The target is the C-terminal domain-containing protein related to the chromosomal replication initiator DnaA, or possibly one domain of it.

Target sequence: MLNPYDEQQRLDVMLSCCFKAVQAHFSHIAVRDIIAPPHDLFDAALARQVAIYIFHVEFGVPRRRIVKMQARQRTSISFAIAKIDERLGCPVFAKAYARMAAKAKDIFMQQLRKAAA

The starting design is a 92-residue minibinder: SRKRRIARRLARRLRRFIERNDLSPELRELARNFLQILRAFANAELEYEALQFLVQDGGEVLKQQFPGDFSSPVAGYAQIMEDIFRELEISQ

Structure prediction before any mutation:
Amino acid sequence: MLNPYDEQQRLDVMLSCCFKAVQAHFSHIAVRDIIAPPHDLFDAALARQVAIYIFHVEFGVPRRRIVKMQARQRTSISFAIAKIDERLGCPVFAKAYARMAAKAKDIFMQQLRKAAA
Amino acid sequence: SRKRRIARRLARRLRRFIERNDLSPELRELARNFLQILRAFANAELEYEALQFLVQDGGEVLKQQFPGDFSSPVAGYAQIMEDIFRELEISQ
């Protein structure tokens, strides 16, 4: 259950919302593979990079905090952010990204409403 | 839709390519991952926008993992990738 006044729990839920939103767009990939992609799954790696970018840019979470939260994963947070920054130059990608980002925010707002009820 | 039917045909072609060739473990895994992507789109589990990004990334992975590789298995896979870009109208 979300306690919105527990910062770490709030951040964990935010990140989960990012993964779920991206998974809705790449529905053939299990969420666990987006969270921790096997070495050979380039689609899961892309999905994870997008989720990390949303978490950093849309939710305002500093890179250093994401690095700490993701310390058990091999993904370079700075590399992921740079890769998505580059891809946002493509209008088709930017449109899809905006949909995923909006979805992540919607999912998180639903969690906050449930916690306030 | 017409693009989803095209993707199903390309998936069958890719599956046969995987079955008929002695692929390195790296190429086999890349090809199997792409087969899953094509099937997902053919089955309406993946939208065309998402397919475009994944095909583009798959193309980059091929270039990065097999740079300058002219071997028959890599060349055959590269031809299938080119056909995927062309027939599904995906820009590189």
């Amino acid at each position: 259950m979300l306690n919105p006044y527990d910062e770490q729990q709030r951040l964990d839920v935010m990140l989960s919302c990012c993964f779920k939103a991206v998974q809705a767009h790449f529905s053939h990939i299990a969420v666990r593979d987006i969270i921790a992609p096997p070495h050979d799954l380039f689609d899961a790696a892309l999905a994870r990079q997008v989720a990390i970018y949303i978490f950093h840019v849309e939710f305002g979470v500093p890179r250093r905090r994401i690095v700490k939260m993701q310390a058990r994963q091999r993904t370079s947070i700075s590399f992921a952010i740079a890769k998505i920054d580059e891809r946002l130059g493509c209008p088709v990608f930017a449109k899809a990204y905006a949909r995923m980002a909006a979805k992540a925010k919607d999912i998180f707002m639903q969690q906050l409403r449930k916690a306030a009820a | 839709s017409r693009k989803r039917r095209i993707a199903r045909r390309l998936a069958r072609r890719l599956r046969r390519f995987i079955e008929r060739n002695d692929l390195s473990p790296e190429l086999r895994e890349l090809a199997r991952n792409f087969l899953q992507i094509l099937r997902a789109f053919a089955n309406a589990e993946l939208e065309y926008e998402a397919l475009q990004f994944l095909v583009q990334d798959g193309g980059e992975v091929l270039k990065q993992q097999f740079p300058g590789d002219f071997s028959s298995p890599v060349a055959g896979y590269a031809q299938i990738m080119e056909d995927i870009f062309r027939e599904l109208e995906i820009s590189q």

The site on the target spans helices and loops, mixing hydrophobic residues such as Phe26, Phe42 and Phe93 with charged ones such as Asp43, Arg87 and Arg99. The binder meets it with its second and third helices and the loop between them. Every structure and outcome here is computed, and nothing is measured. Each variant is made from, and compared with, the best design so far. Edited residues belong to the binder, and the residues they touch belong to the target.

What happens with p.Ile37Asn, which replaces a second-helix isoleucine resting against Phe42 and Asp43? The edit is computed to be unfavorable and is dropped. No reliable binding pose emerges, perhaps because a polar amide covers the Phe42 ring poorly.

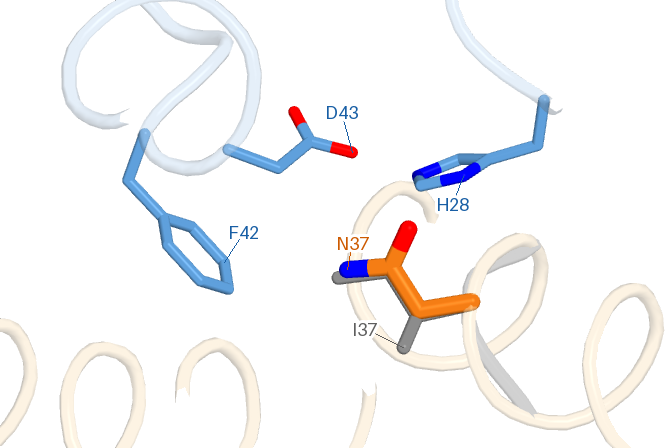
Here p.Ile37Asn is overlaid on the earlier pose, with the old side chain gray, the new one orange, and target His28, Phe42 and Asp43 blue. Dashes in these pictures mark polar contacts in a single prediction; only those that persist from model to model count as bonds in the text.

On the third helix, Glu49 forms a salt bridge with Arg99. What does reversing its charge with p.Glu49Lys do? The variant is predicted to bind more weakly. Its placement is uncertain, but lysine would presumably turn an attraction into a repulsion.

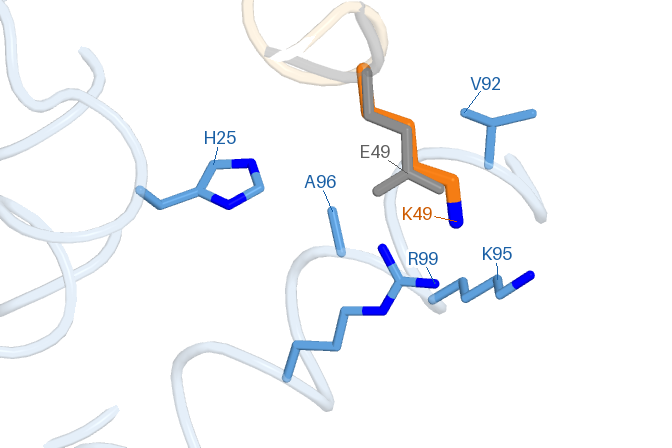
The p.Glu49Lys edit is overlaid on the earlier pose near target Lys95 and Arg99.

How about p.Gln56Asp, at a third-helix position with no steady target contact? The predicted effect is neutral, so the starting design stays. Aspartate finds no lasting partner either, which probably explains the result, although binder Glu49 picks up a contact with Val92.

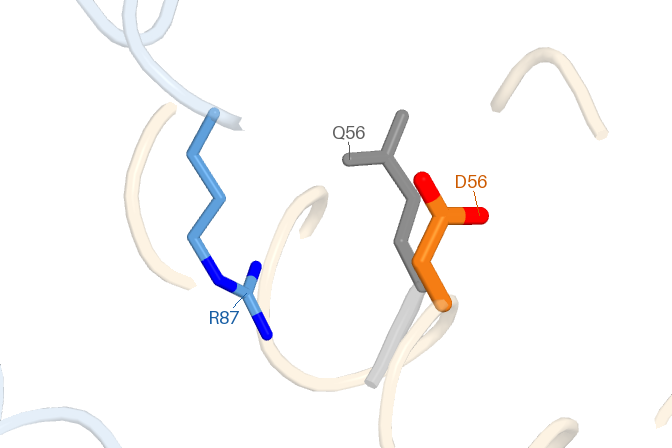
The p.Gln56Asp edit appears with target Arg87.

Binder Phe53, also on the third helix, lies against target Leu46, Phe93 and Ala96. What if p.Phe53Gln is paired with p.Ile37Tyr, at the contact with Phe42 and Asp43? The pair underperforms in silico and cannot be placed with confidence. Crowding at 37 or lost hydrophobic contact at 53 could be responsible.

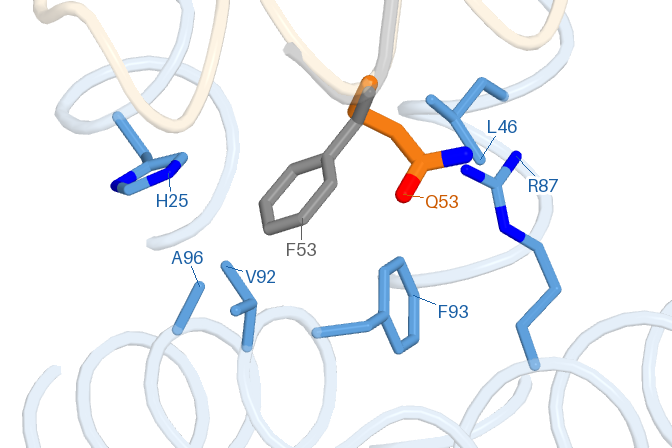
The p.Phe53Gln edit is overlaid on the earlier pose near target Leu46, Phe93 and Ala96.

Further along that helix, Val61 touches Phe42. How does p.Val61Asn fare? It is predicted to destabilize the complex. The pose is unreliable, but since asparagine is close to valine in size, polarity is the likelier problem.

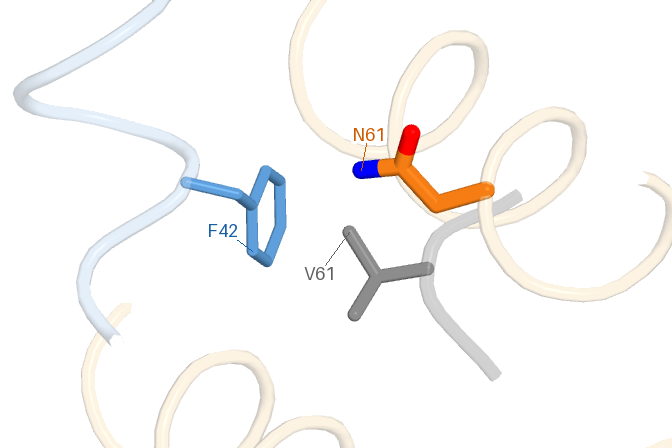
The p.Val61Asn edit appears with target Phe42.

In the binder's loop, Leu46 leans on Phe26 and His28, while third-helix Ala50 only grazes His25 and Phe26. What comes of combining p.Leu46Gln and p.Ala50Ile? Predicted binding is about unchanged, and neither edit is kept. Gln46 makes only glancing contact, whereas Ile50 settles against Phe26 and Ala96, and binder Glu47 gains a salt bridge with Arg99. Gains and losses may cancel.

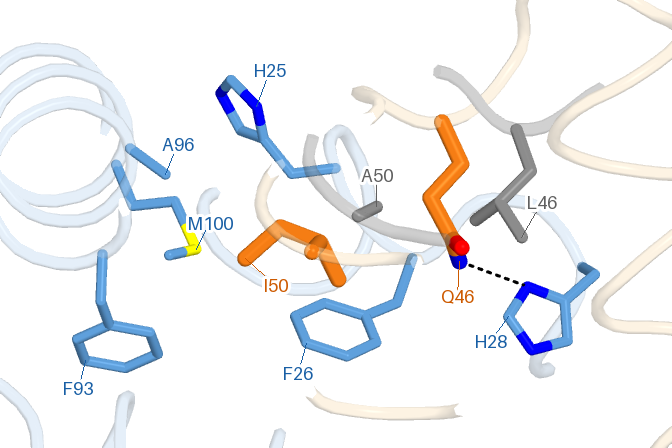
The p.Leu46Gln and p.Ala50Ile edits appear with target His25, Phe26, His28 and Ala96.

Asn33, on the second helix, touches Leu41 and Phe42 and hydrogen-bonds to Asp43 and the Phe42 backbone. What does the similarly sized replacement p.Asn33Leu do? It is computed to be unfavorable, with no dependable pose. Leucine's side chain cannot form hydrogen bonds, which is the likely cost.

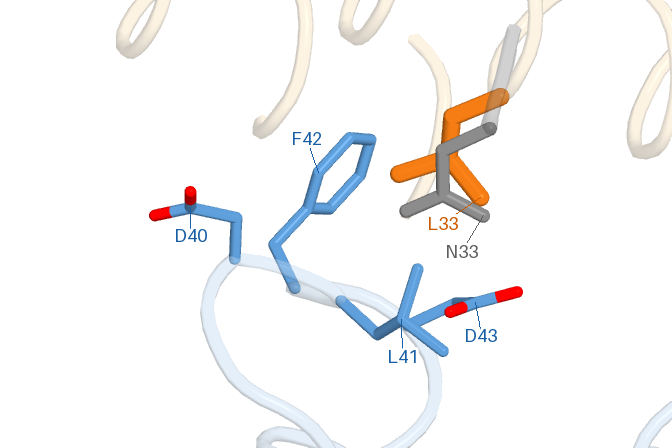
The p.Asn33Leu edit appears with target Leu41, Phe42 and Asp43.

What if p.Ile37Phe alters the contact with Phe42 and Asp43 while p.Phe53Asp alters the one with target Leu46, Phe93 and Ala96? Weaker binding is predicted, and the new contacts cannot be trusted. A charge in a hydrophobic patch is a plausible cause, but so is a bulky ring at 37.

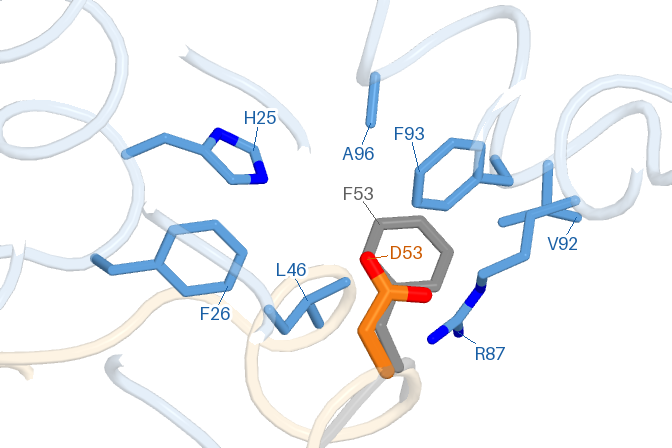
The p.Phe53Asp edit is overlaid on the earlier pose near target Leu46, Phe93 and Ala96.

How do two rings fare, with p.Asn33Phe replacing the hydrogen-bond partner of Phe42 and Asp43, and p.Ala50His the light contact with His25 and Phe26? This variant underperforms in silico and has no clear pose. Lost hydrogen bonds at 33 could suffice to explain it, though the histidine's share is unknown.

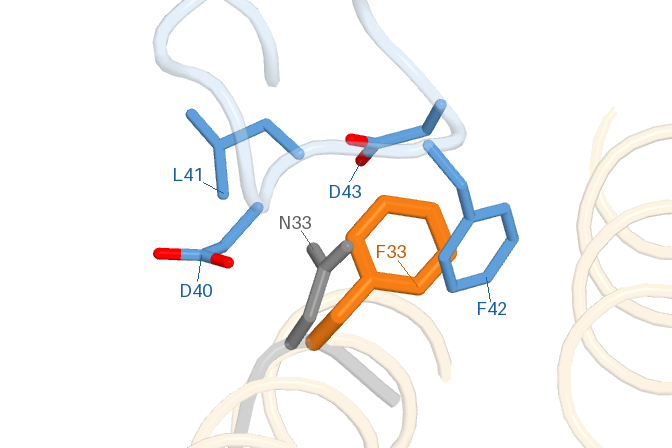
The p.Asn33Phe edit is overlaid on the earlier pose near target Phe42 and Asp43.

Asn33 and Ile37 both meet Phe42 and Asp43. What follows from p.Asn33Tyr together with p.Ile37Val? The combination is predicted to destabilize the complex, leaving its geometry uncertain. Tyrosine's hydroxyl probably lies too far out to replace the amide, and valine offers less surface, but the effects cannot be separated.

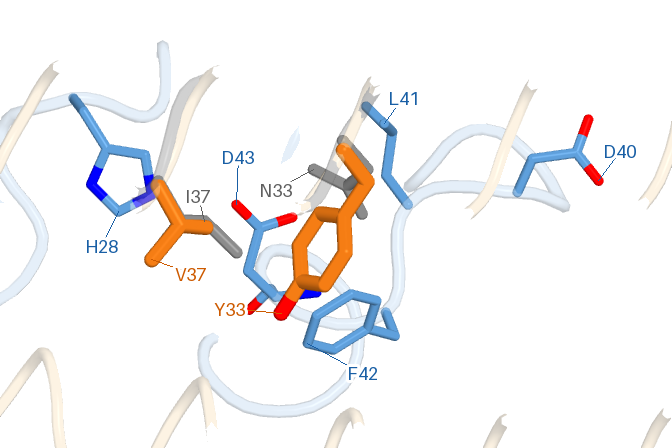
The p.Asn33Tyr and p.Ile37Val edits are overlaid on the earlier pose near target Phe42 and Asp43.

What about p.Asn33Asp, which keeps the shape of the residue bonded to Phe42 and Asp43 but adds a charge? The variant is predicted to bind more weakly, without a convincing pose. Aspartate lacks the amide's hydrogen-bond donor and would probably repel Asp43.

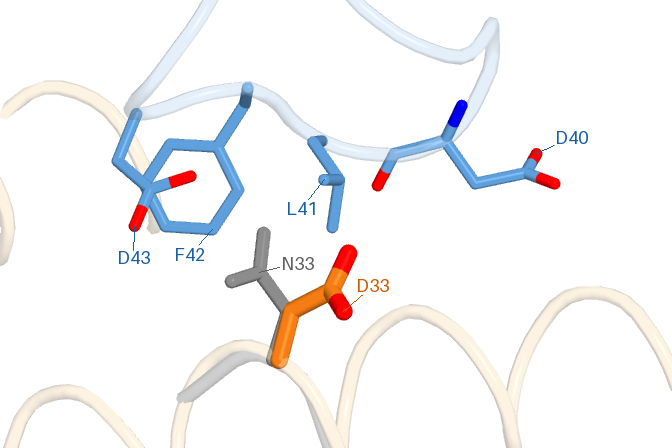
The p.Asn33Asp edit is overlaid on the earlier pose near target Asp40, Phe42 and Asp43.

Histidine can both donate and accept hydrogen bonds, so how does p.Asn33His do with those same partners? It too is computed to be unfavorable, and its placement is doubtful. Taken together, the edits at 33 suggest that both the amide's chemistry and its compact shape matter.

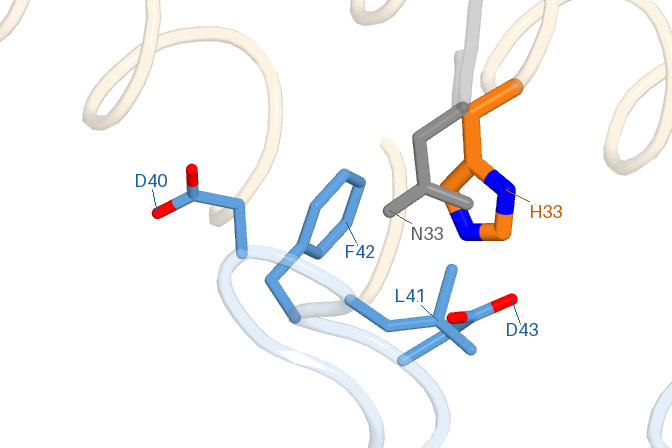
The p.Asn33His edit appears with target Leu41, Phe42 and Asp43.

Loop residue Glu45 makes a backbone hydrogen bond to Ser27, and Val61 sits against Phe42. What do p.Glu45Arg and p.Val61His do together? The variant underperforms in silico, so the starting design still stands. No trustworthy pose results. A backbone bond need not depend on the side chain, which casts suspicion on the more polar residue at 61, but the charge reversal may also count.

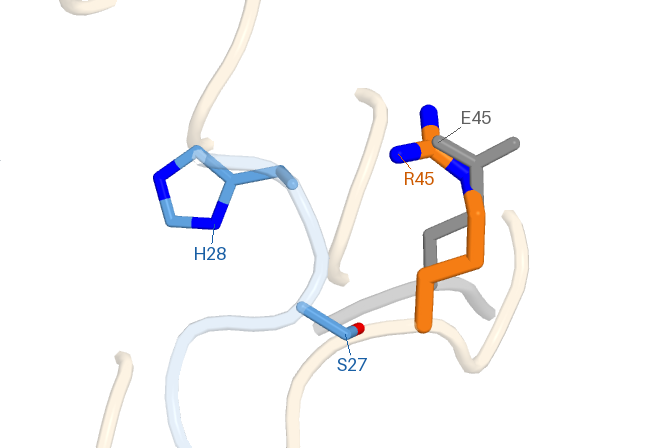
The p.Glu45Arg edit appears with target Ser27 and His28.

Asp57, on the third helix, touches Phe42 and forms a salt bridge with Arg87. What does lengthening it by one methylene, p.Asp57Glu, do? The variant is predicted to bind far more tightly and becomes the best design so far. Glu57 pairs with both Lys83 and Arg87 and lies against target Phe42 and Leu46. Elsewhere, binder Gln56 gains a hydrogen bond to Arg87, and Glu49 touches His25. The extra reach probably lets the same charge serve both basic residues while adding nonpolar contact.

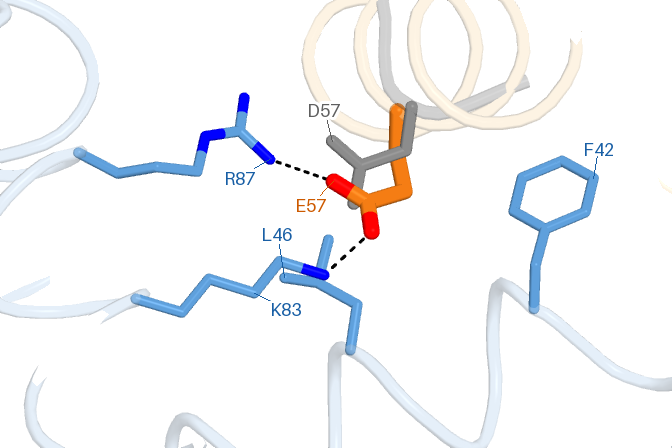
The p.Asp57Glu edit appears with target Phe42, Leu46, Lys83 and Arg87.

With Glu57 in place, what comes of p.Phe34Met, at a second-helix ring that contacts Phe42? The edit is predicted to stabilize the complex and is carried forward. Met34 keeps the same partner, so its contacts alone do not explain the gain, though a flexible chain may fit more easily. Binder Phe53 also gains a backbone hydrogen bond to Arg87, and Glu29 no longer sits close to the like-charged Asp40.

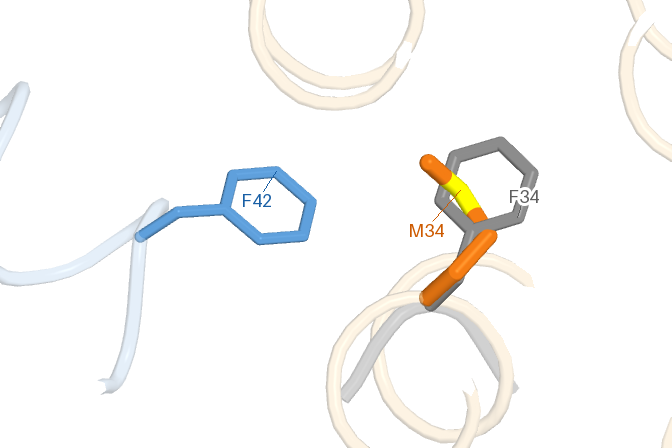
The p.Phe34Met edit appears with target Phe42.

Glu29, on the second helix, now only brushes His39. Does removing its side chain with p.Glu29Gly matter? The variant performs about equally in silico and is not kept. Gly29 just skims Asp40 and a few contacts shift elsewhere, suggesting that this peripheral side chain contributes little.

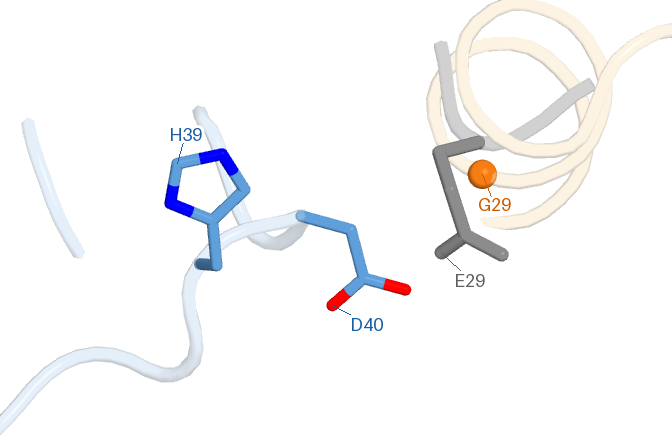
The p.Glu29Gly edit appears with target His39 and Asp40.

What if p.Glu29Gly comes with p.Phe53Val, shrinking a residue that now touches Val92, Phe93 and Ala96 and makes that backbone bond to Arg87? The pair outperforms the best design so far in silico, and both edits are kept. Val53 nestles against Phe26 and Phe93 and loses the Arg87 bond, while Gly29 again skims Asp40. Binder Glu49 gains contacts with Lys95 and Ala96, and Asn33 bonds to the Asp43 backbone, as it does with glycine alone. Since glycine alone is neutral, valine probably drives the gain, though the two may cooperate. Unlike the glutamine and aspartate tried here, it stays hydrophobic, and its small size may let the helix seat better.

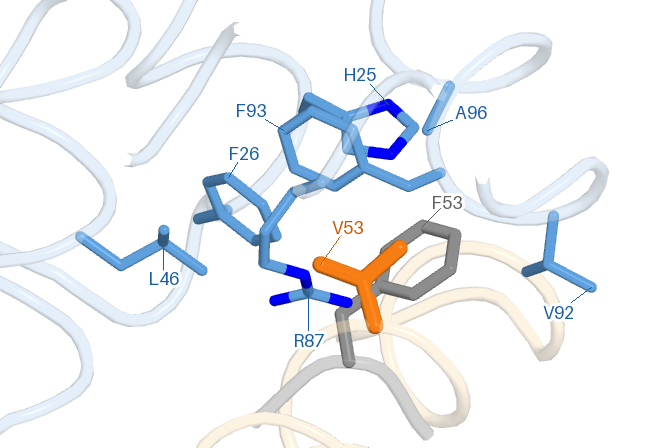
The p.Phe53Val edit appears with target Phe26, Val92, Phe93 and Ala96.

Ala50 now rests against His25 and Phe26. What does p.Ala50Asn change? The computed outcome is about the same, so alanine stays. Asn50 keeps both contacts and adds a hydrogen bond to the His25 backbone, but binder Val53 loses touch with Phe26, which may offset it.

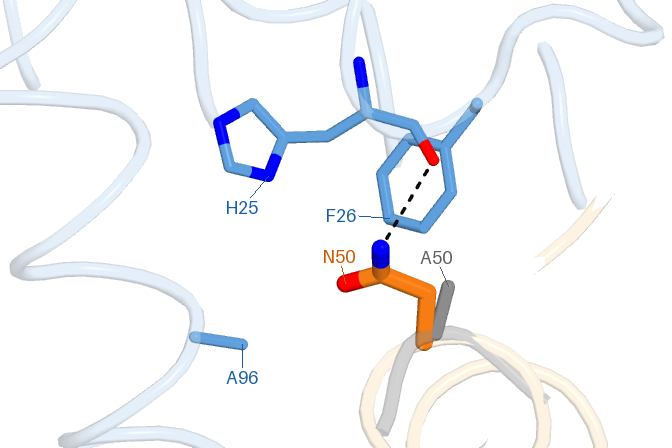
The p.Ala50Asn edit appears with target His25, Phe26 and Ala96.

The best design overall carries p.Glu29Gly, p.Phe34Met, p.Phe53Val and p.Asp57Glu. It has a confidently modelled interface and is predicted to bind far more tightly than the start.

Final sequence: SRKRRIARRLARRLRRFIERNDLSPELRGLARNMLQILRAFANAELEYEALQVLVQEGGEVLKQQFPGDFSSPVAGYAQIMEDIFRELEISQ

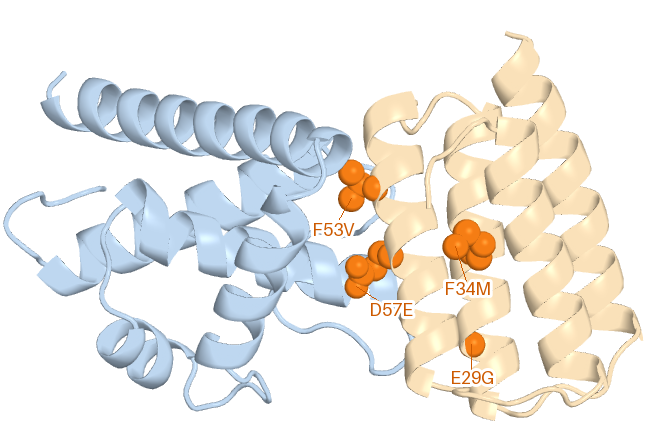
The final complex shows the target in pale blue and the binder in pale orange, with side chains that differ from the start as orange spheres.

The predictions favor a binder that surrounds target Phe42 with nonpolar side chains, here Leu30, Met34, Ile37 and Val61, and keeps Asn33 for hydrogen bonds to Phe42 and Asp43. They favor acids facing the target's basic residues, with Glu49 at Arg99 and, above all, the longer Glu57 reaching both Lys83 and Arg87. At 53, they favor a compact hydrophobic residue against Phe26 and Phe93, at least alongside Gly29. Binder positions 29, 50 and 56 appear more tolerant. They argue against replacing Asn33, putting a polar amide at 37 or 61, or placing a positive charge at 49. Less certainly, because these edits come only in pairs, they also argue against aromatic rings at 37 and polar or charged residues at 53.